Mutating a nanobody against a PadR domain

The surface covered by the nanobody lay on the N-terminal domain of a PadR transcription regulator from Cytophagales. It took in parts of two helices, two strands and the adjoining loops, together with the start of the chain.

Target sequence: MVKEYLGELEELILLLIITLKDDAYGLSIRRSLKDQANRTMTIGSVHGTLNRLEKKGLAISHYSDATEVRGGRSKRIFAVTAIGKRALEKSRDIKVNLWKQIPELTIS

Starting nanobody: QVQLVESGGGLVQPGRSLRLSCAASGYTVSDYLMAWYRQAPGKQRELVASIYGNIPPKYADSVKGRFTISRDNGKNTVYLQMNSLKPEDTAVYYCNVIGTDYWGQGTQVTVSS

The predicted pose of the binder on its target:
């Protein structure tokens, strides 16, 4: 089974999708990147990353139904796949192990 | 050990139907993004349909309205119902977990008079 490697921006966006639950779409993700990660990105760049994550199988999207949006207006809602969650856990575990080797980086 | 075994292919006339099956082991099909791909001679492998959780299935434009992906969690099996088959649907059909590089032998579908 091929292991996926996760870039920093990909990791942040996957985490934000999980935290946003049923409300993870381009604009909400862009807002959360700025508010929670101090990252400013264009909506086009956010969608570019989301499309790459979906092509890699780390995320998936669907359009919300009419009960969430009036008439023909719908949002493209994202969720993280089981493979995407595995990639996040692996990335976290690598970093946790490295931080354990650097006790000098303690915040007083 | 992961195994995906495709079956149900065959030779059929245009306009007829086939149902493909993908029996999985090592993966619980309801927990993963399951997909059908196809590859015609001389062409690149293309995504046909995918299914994940309670999200509505997705389809390639060329098969929308004709093909339906589904799964049976009790049998750990994914299906592709192919209606109104056309000669352009002739290909080897593969089942895959998107995000992995495992490809089985596939099942041949041939649509011809």
């Amino acid at each position: 089974m091929v292991k996926e490697y996760l870039g920093e921006l990909e990791e942040l966006i996957l985490l934000l999708i999980i935290t946003l639950k049923d409300d993870a779409y381009g604009l909400s993700i862009r807002r959360s990147l700025k508010d929670q990660a101090n990252r400013t990105m264009t909506i086009g760049s956010v969608h570019g990353t989301l499309n790459r994550l979906e092509k890699k199988g780390l995320a998936i999207s669907h359009y919300s139904d009419a009960t969430e949006v009036r008439g023909g207006r719908s949002k493209r809602i994202f969720a993280v796949t089981a493979i995407g969650k595995r990639a996040l856990e692996k990335s976290r575990d690598i970093k946790v192990n490295l931080w354990k080797q650097i006790p000098e980086l303690t915040i007083s | 050990q992961v195994q995906l075994v495709e079956s149900g292919g065959g030779l059929v006339q245009p306009g007829r139907s086939l149902r493909l099956s993908c029996a999985a082991s090592g993966y619980t099909v309801s927990d993963y993004l399951m997909a059908w791909y196809r590859q015609a001679p001389g062409k690149q492998r293309e995504l046909v349909a995918s299914i994940y959780g309670n999200i509505p299935p997705k389809y390639a434009d060329s098969v929308k309205g004709r093909f339906t992906i589904s799964r049976d969690n009790g049998k750990n099996t994914v299906y592709l119902q192919m209606n109104s088959l056309k000669p352009e649907d002739t290909a080897v059909y593969y089942c895959n977990v998107i995000g992995t590089d495992y490809w089985g032998q596939g099942t041949q579908v041939t649509v011809s008079s």

Numbering runs sequentially along each chain rather than by an antibody scheme. All structures and binding effects here were computed and would need experimental confirmation. Each mutant was compared with its parent, the best design up to that point.

The I98L+T100V mutations, both in CDR3, compromised predicted affinity. In the parent, Ile98 rested against the target's Gly57 and Thr100 grazed its Met1. The mutant could not be placed reliably on the target, so it was unclear whether the altered branching or the lost hydroxyl was responsible.

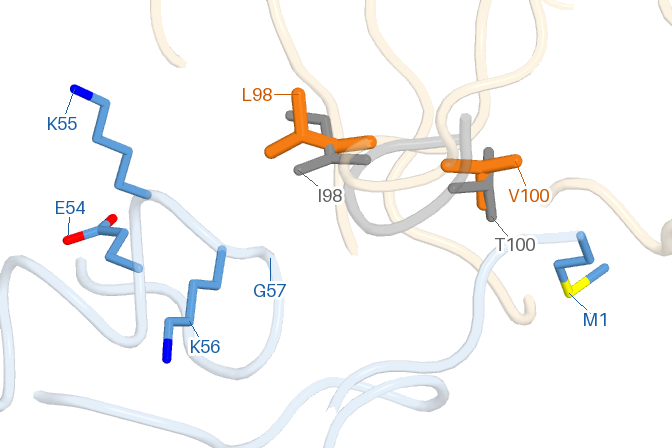
I98L+T100V overlaid on the parent's pose near target Met1 and Gly57, with old side chains gray, new ones orange and target residues blue. Each close-up shows one of several predicted models, with close polar atoms joined by dashes; the text follows the consensus of the predictions, so the two can differ.

Incorporating L33D+I55V reduced predicted affinity. Leu33 in CDR1 had covered the target's Ile60 and Thr81, and Ile55 in CDR2 its Ile60 and His62. No dependable binding mode emerged. A charge beside this largely nonpolar patch, or a shorter side chain over it, could each have been costly.

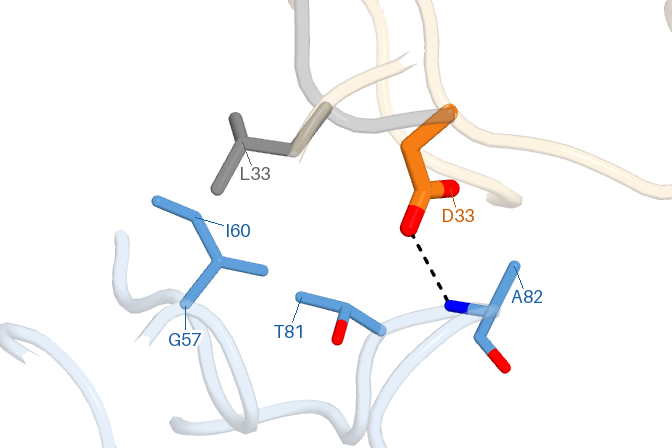
L33D beside target Gly57, Ile60, Thr81 and Ala82.

D31N, in CDR1, was likely a wash. Asparagine brushed the target's Ala82 just as aspartate had, suggesting that the charge was dispensable. A hydrogen bond from the binder's Tyr52 to the Ala82 backbone disappeared without evident cost, and the parent was retained.

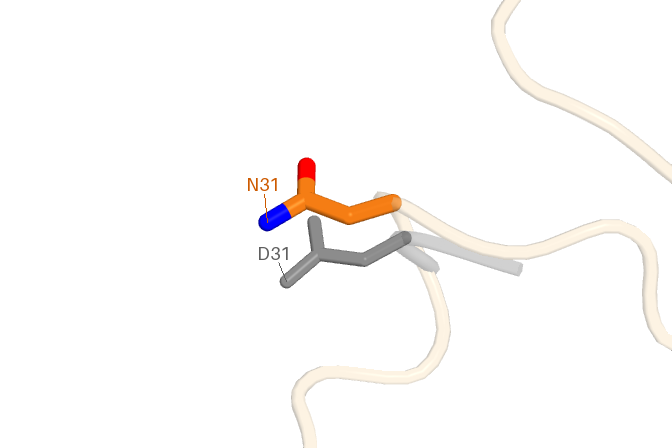
D31N, with no target residue close enough to draw.

When the binder took on G99K, its predicted engagement was impaired. Gly99 in CDR3 had lain lightly against the target's Val2, Lys56 and Ile83. The mutant's placement was uncertain, but a long cationic side chain may have lacked room or been repelled by nearby target lysines.

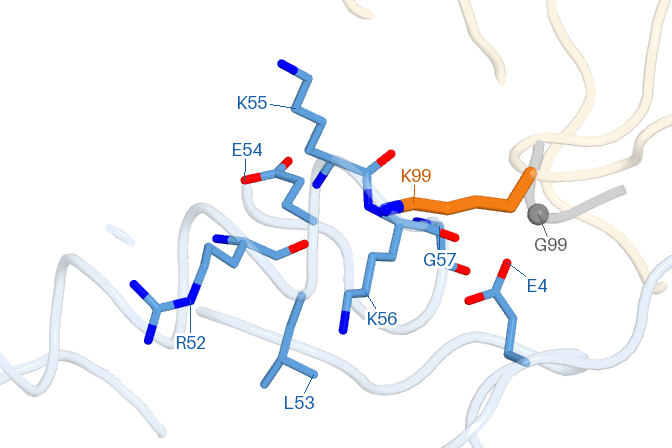
G99K overlaid on the parent's pose near target Glu54, Lys55, Lys56 and Gly57.

Predicted affinity after Y27I+I55Y stood above that of the parent. Ile27 in CDR1 gave up the tyrosine's faint contact with target Met1, while Tyr55 kept the packing on Ile60 and His62 and also reached Ala79. Broader coverage of these strands by an aromatic ring was a plausible explanation, although the mutations were not separated. Both were carried forward.

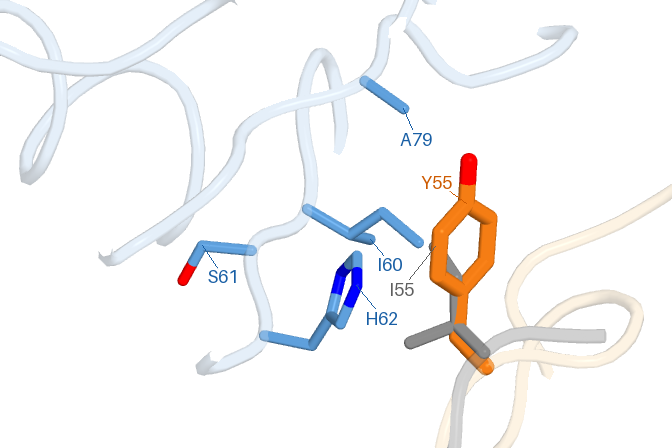
I55Y against target Ile60, Ser61, His62 and Ala79.

With Y32M+G99I installed, the nanobody was predicted to be a far inferior binder. Tyr32 in CDR1 had packed against the target's Ala82 and Ile83 and hydrogen-bonded to Arg86. Methionine offered neither ring nor hydroxyl, and isoleucine added bulk where Gly99 skimmed the target. With no trustworthy model of the complex, the blame could not be divided.

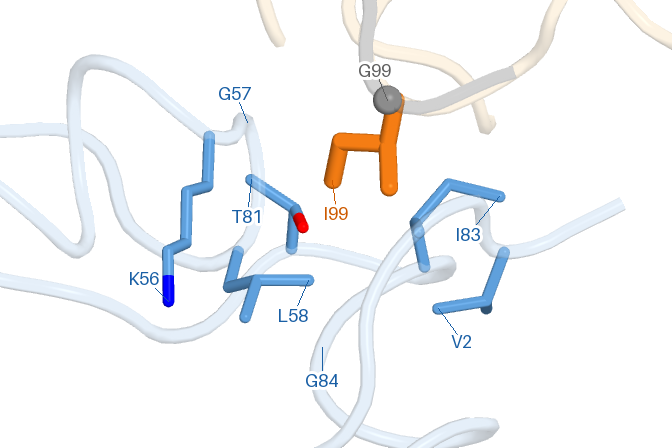
G99I overlaid on the parent's pose near target Val2, Lys56, Gly57 and Ile83.

The Y102R mutation in CDR3 spared predicted affinity. Tyr102 had only grazed target Met1, and arginine found no lasting partner, so there seemed little to lose at this edge of the interface. The mutation was not kept.

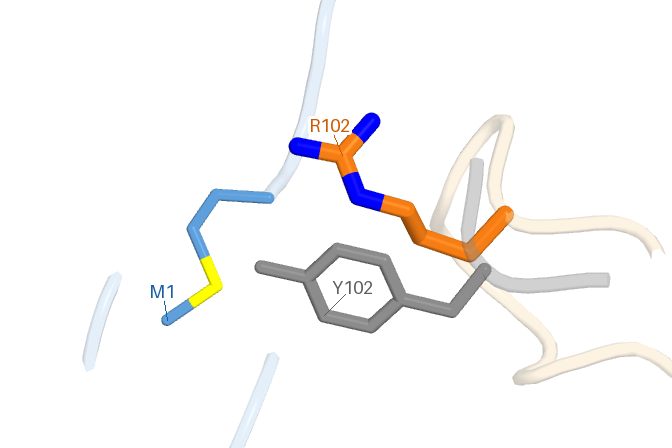
Y102R near target Met1.

Incorporating Y52K+Y55H sharply reduced predicted affinity. Tyr52 had lain on the target's Ile60 and Thr81 and hydrogen-bonded to the Ala82 backbone, while Tyr55 covered Ile60, His62 and Ala79. The mutant had no well-defined orientation. Exchanging both CDR2 tyrosines for more polar residues probably stripped the cover from Ile60, though neither change was tested alone.

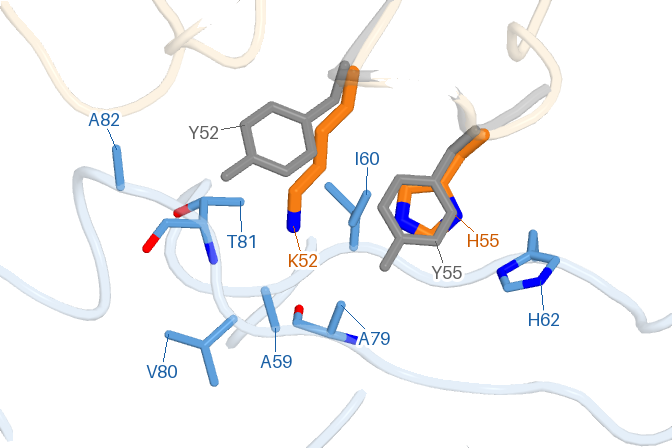
Y52K+Y55H overlaid on the parent's pose near target Ile60, His62, Thr81 and Ala82.

Y32W was likely neutral. Tryptophan kept the contact with target Ile83 and lay against Arg86, but lost the tyrosine's packing on Ala82 and its hydrogen bond to Arg86. The binder's Tyr55 also slipped off Ile60. This helix apparently accepted either aromatic ring, and the parent stayed unchanged.

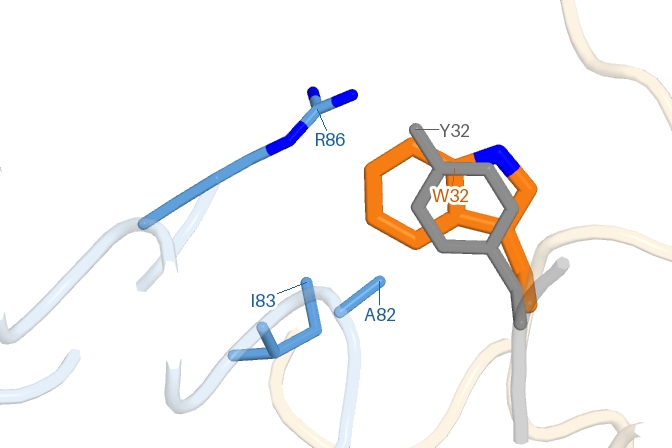
Y32W beside target Ala82, Ile83 and Arg86.

When the binder took on D101E in CDR3, its predicted engagement was preserved. Aspartate had leaned on the target's Lys3, whereas the longer glutamate made no persistent contact. That packing therefore seemed to contribute little, and the mutation was set aside.

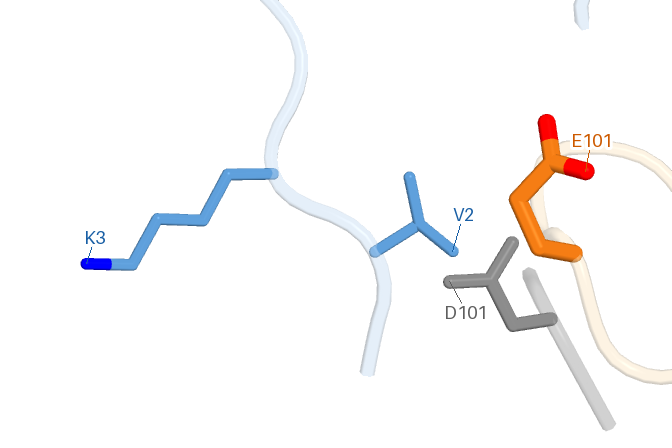
D101E near target Val2 and Lys3.

Predicted affinity after Y55V+D101E stood below that of the parent, and the complex could not be modelled with confidence. Since D101E alone had been neutral, Y55V was the likelier cause. Valine was presumably too short to span the target's Ile60, His62 and Ala79 as tyrosine had.

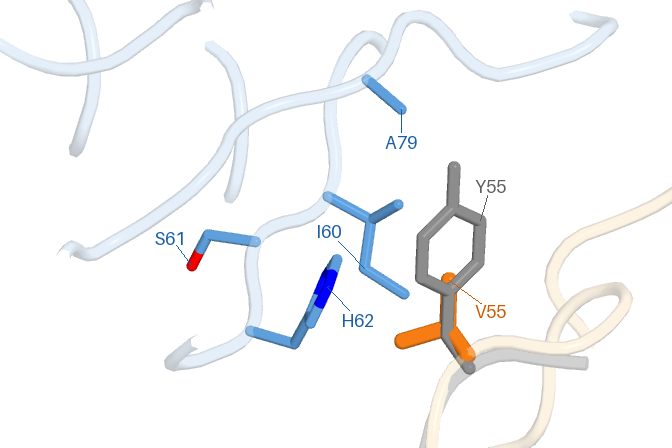
Y55V facing target Ile60, Ser61, His62 and Ala79.

With L33Q installed, the nanobody was predicted to be a superior binder and became the parent. Leucine had packed on target Ile60, whereas glutamine only brushed Gly57, Ile60 and Thr81. These lighter contacts did not explain the gain, although they suggested that the position did not require a hydrophobic side chain.

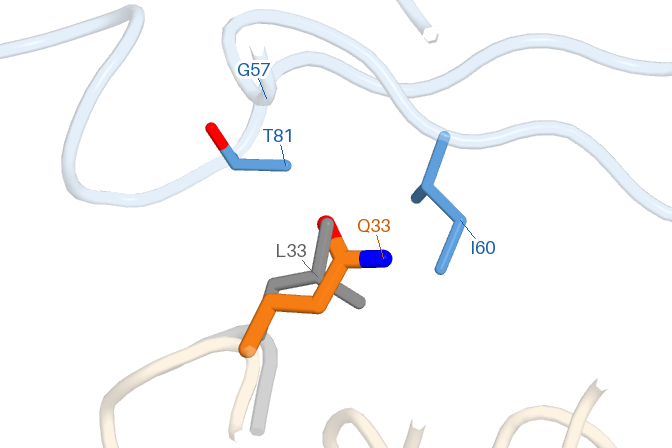
L33Q near target Gly57, Ile60 and Thr81.

The I98K mutation boosted predicted affinity and was also carried forward. In this parent, Ile98 made only glancing contact with the target's Lys56, Gly57 and Ile83. Lysine settled against Gly57, and the binder's neighbouring Gly99 gained a backbone-to-backbone hydrogen bond with target Lys3. A long, flexible side chain may have allowed CDR3 to seat more closely.

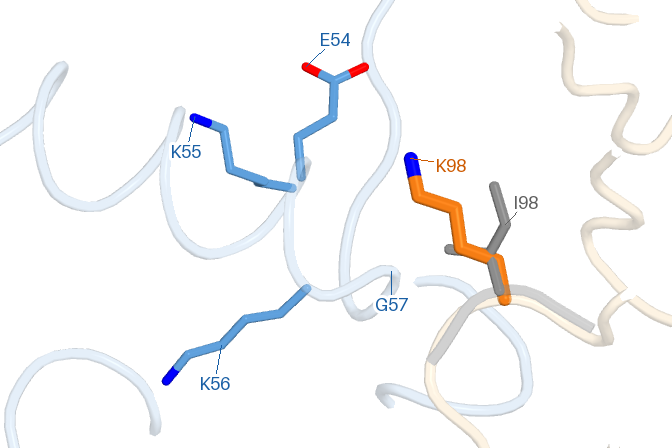
I98K beside target Glu54, Lys55, Lys56 and Gly57.

Incorporating Y55L+K98V reduced predicted affinity. Leu55 still packed on the target's Ile60 and His62, and the binder's Gln33 moved against Ile60. Val98, however, only skimmed Gly57 and Ile83, and the bond between Gly99 and target Lys3 was lost. The contacts pointed towards CDR3, without excluding a cost from removing the ring at position 55.

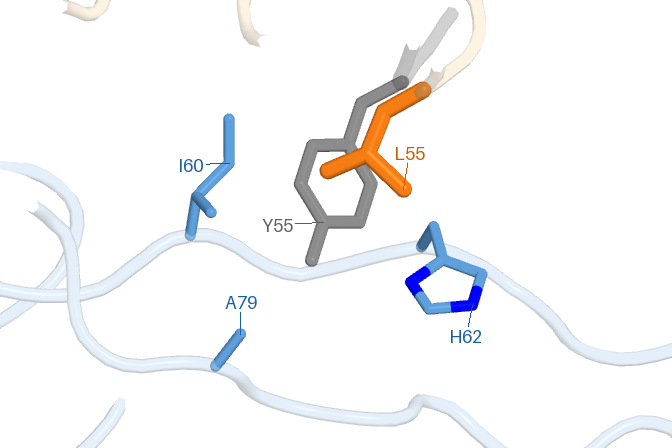
Y55L against target Ile60, His62 and Ala79.

D31V was likely a major setback. Asp31 had scarcely touched target Ala82, yet the mutant could not be positioned reliably, so contacts offered no explanation. Given that asparagine had been tolerated, CDR1 may have needed a polar residue here or been distorted by β-branching.

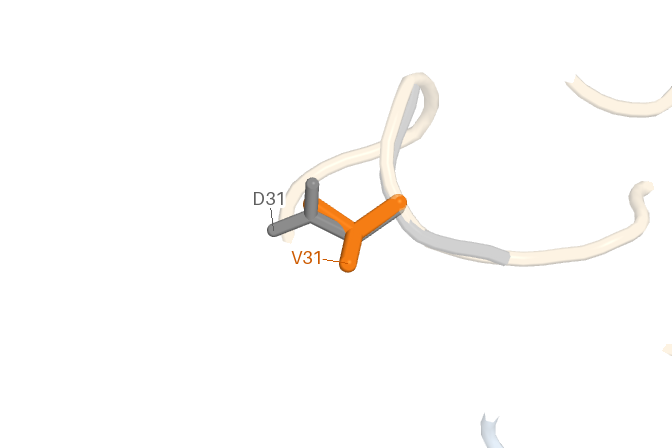
D31V overlaid on the parent's pose, with no target residue close enough to draw.

When the binder took on Y32E, its predicted engagement was severely impaired, and no convincing complex emerged. Tyr32 had covered the target's Ala82 and Ile83. Although Arg86 lay nearby, a carboxylate was probably a poor substitute on this nonpolar surface, consistent with the earlier tolerance of tryptophan.

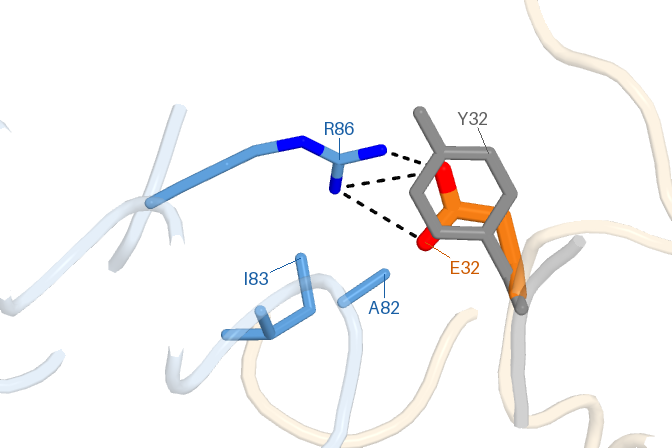
Y32E near target Ala82, Ile83 and Arg86.

Predicted affinity after Y55G stood far below that of the parent, leaving the binding mode unresolved. Glycine removed the whole side chain that had covered the target's Ile60 and His62, and may also have loosened CDR2. This single mutation was the clearest evidence that position 55 needed bulk.

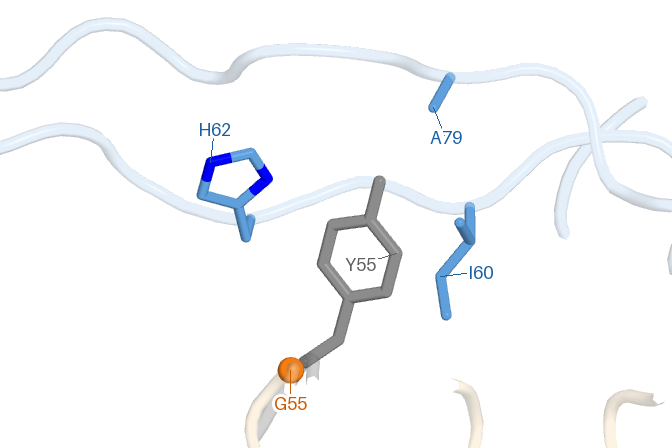
Y55G facing target Ile60, His62 and Ala79.

With K98T installed, the nanobody was predicted to be an inferior binder. Firm packing on target Gly57 gave way to marginal contact with Gly57 and Ile83. Threonine thus resembled valine and isoleucine, suggesting that β-branched side chains fitted here less well than lysine.

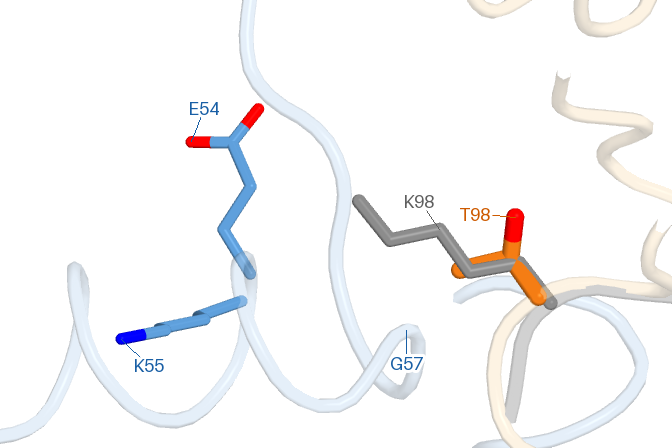
K98T near target Glu54, Lys55 and Gly57.

The P56I+T100V mutations greatly compromised predicted affinity. Ile56 in CDR2 lost the proline's light touch on target His62, while Val100 kept Ile83 but lost Met1. The binder's Val97 gained packing on Ile83 and its Lys98 a hydrogen bond to the Glu54 backbone, but Gly99 no longer bonded to Lys3. The new contacts apparently did not offset this shift in CDR3 or the loss of proline's rigidity, and neither mutation could be singled out.

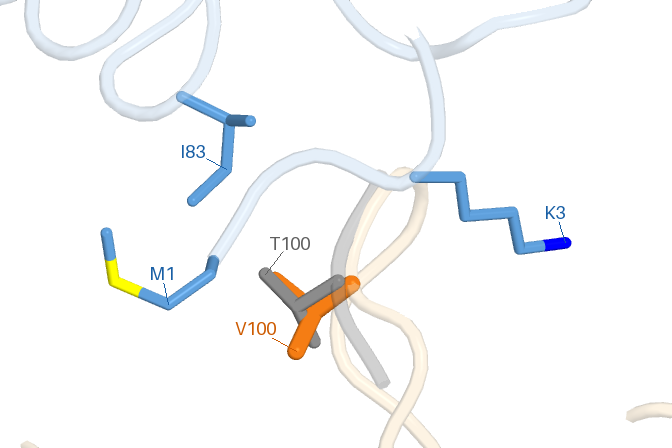
T100V beside target Met1, Lys3 and Ile83.

The best design overall carried Y27I+L33Q+I55Y+I98K. Its interface was modelled with confidence, and it was predicted to bind far better than the starting nanobody.

Final nanobody: QVQLVESGGGLVQPGRSLRLSCAASGITVSDYQMAWYRQAPGKQRELVASIYGNYPPKYADSVKGRFTISRDNGKNTVYLQMNSLKPEDTAVYYCNVKGTDYWGQGTQVTVSS

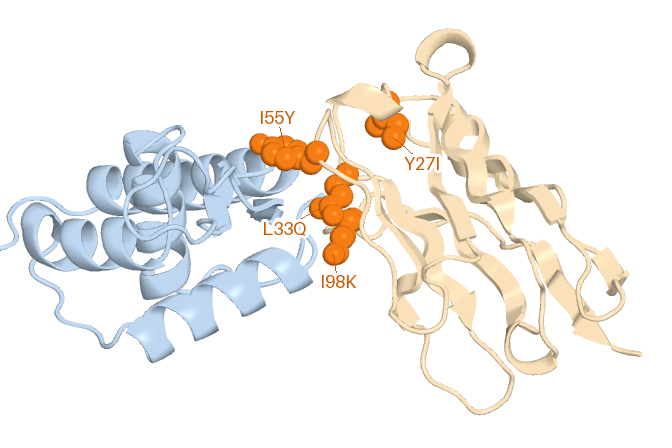
The final complex, with the target pale blue, the binder pale orange and side chains that differ from the start as orange spheres.

Taken together, the predictions favored aromatic cover for two patches of the target. Binder Tyr52 and Tyr55 lay over the strand surface around Ile60, with Tyr52 also bonding to the Ala82 backbone, while tyrosine or tryptophan at position 32 covered the helix at Ile83. The binder's Lys58 formed a salt bridge with Glu54 and hydrogen bonds with Ser61, although it was never mutated. In CDR3, the preference was for lysine at 98 against target Gly57 and glycine at 99, whose backbone paired with Lys3, while Thr100 rested on Met1 and Ile83. Neighbouring positions 101 and 102 were more forgiving. In CDR1, glutamine was favored over leucine at 33, and aspartate or asparagine over valine at 31. The changes to avoid, on these predictions, were a small side chain at 55, an acid at 32, β-branching at 98 and bulk at 99.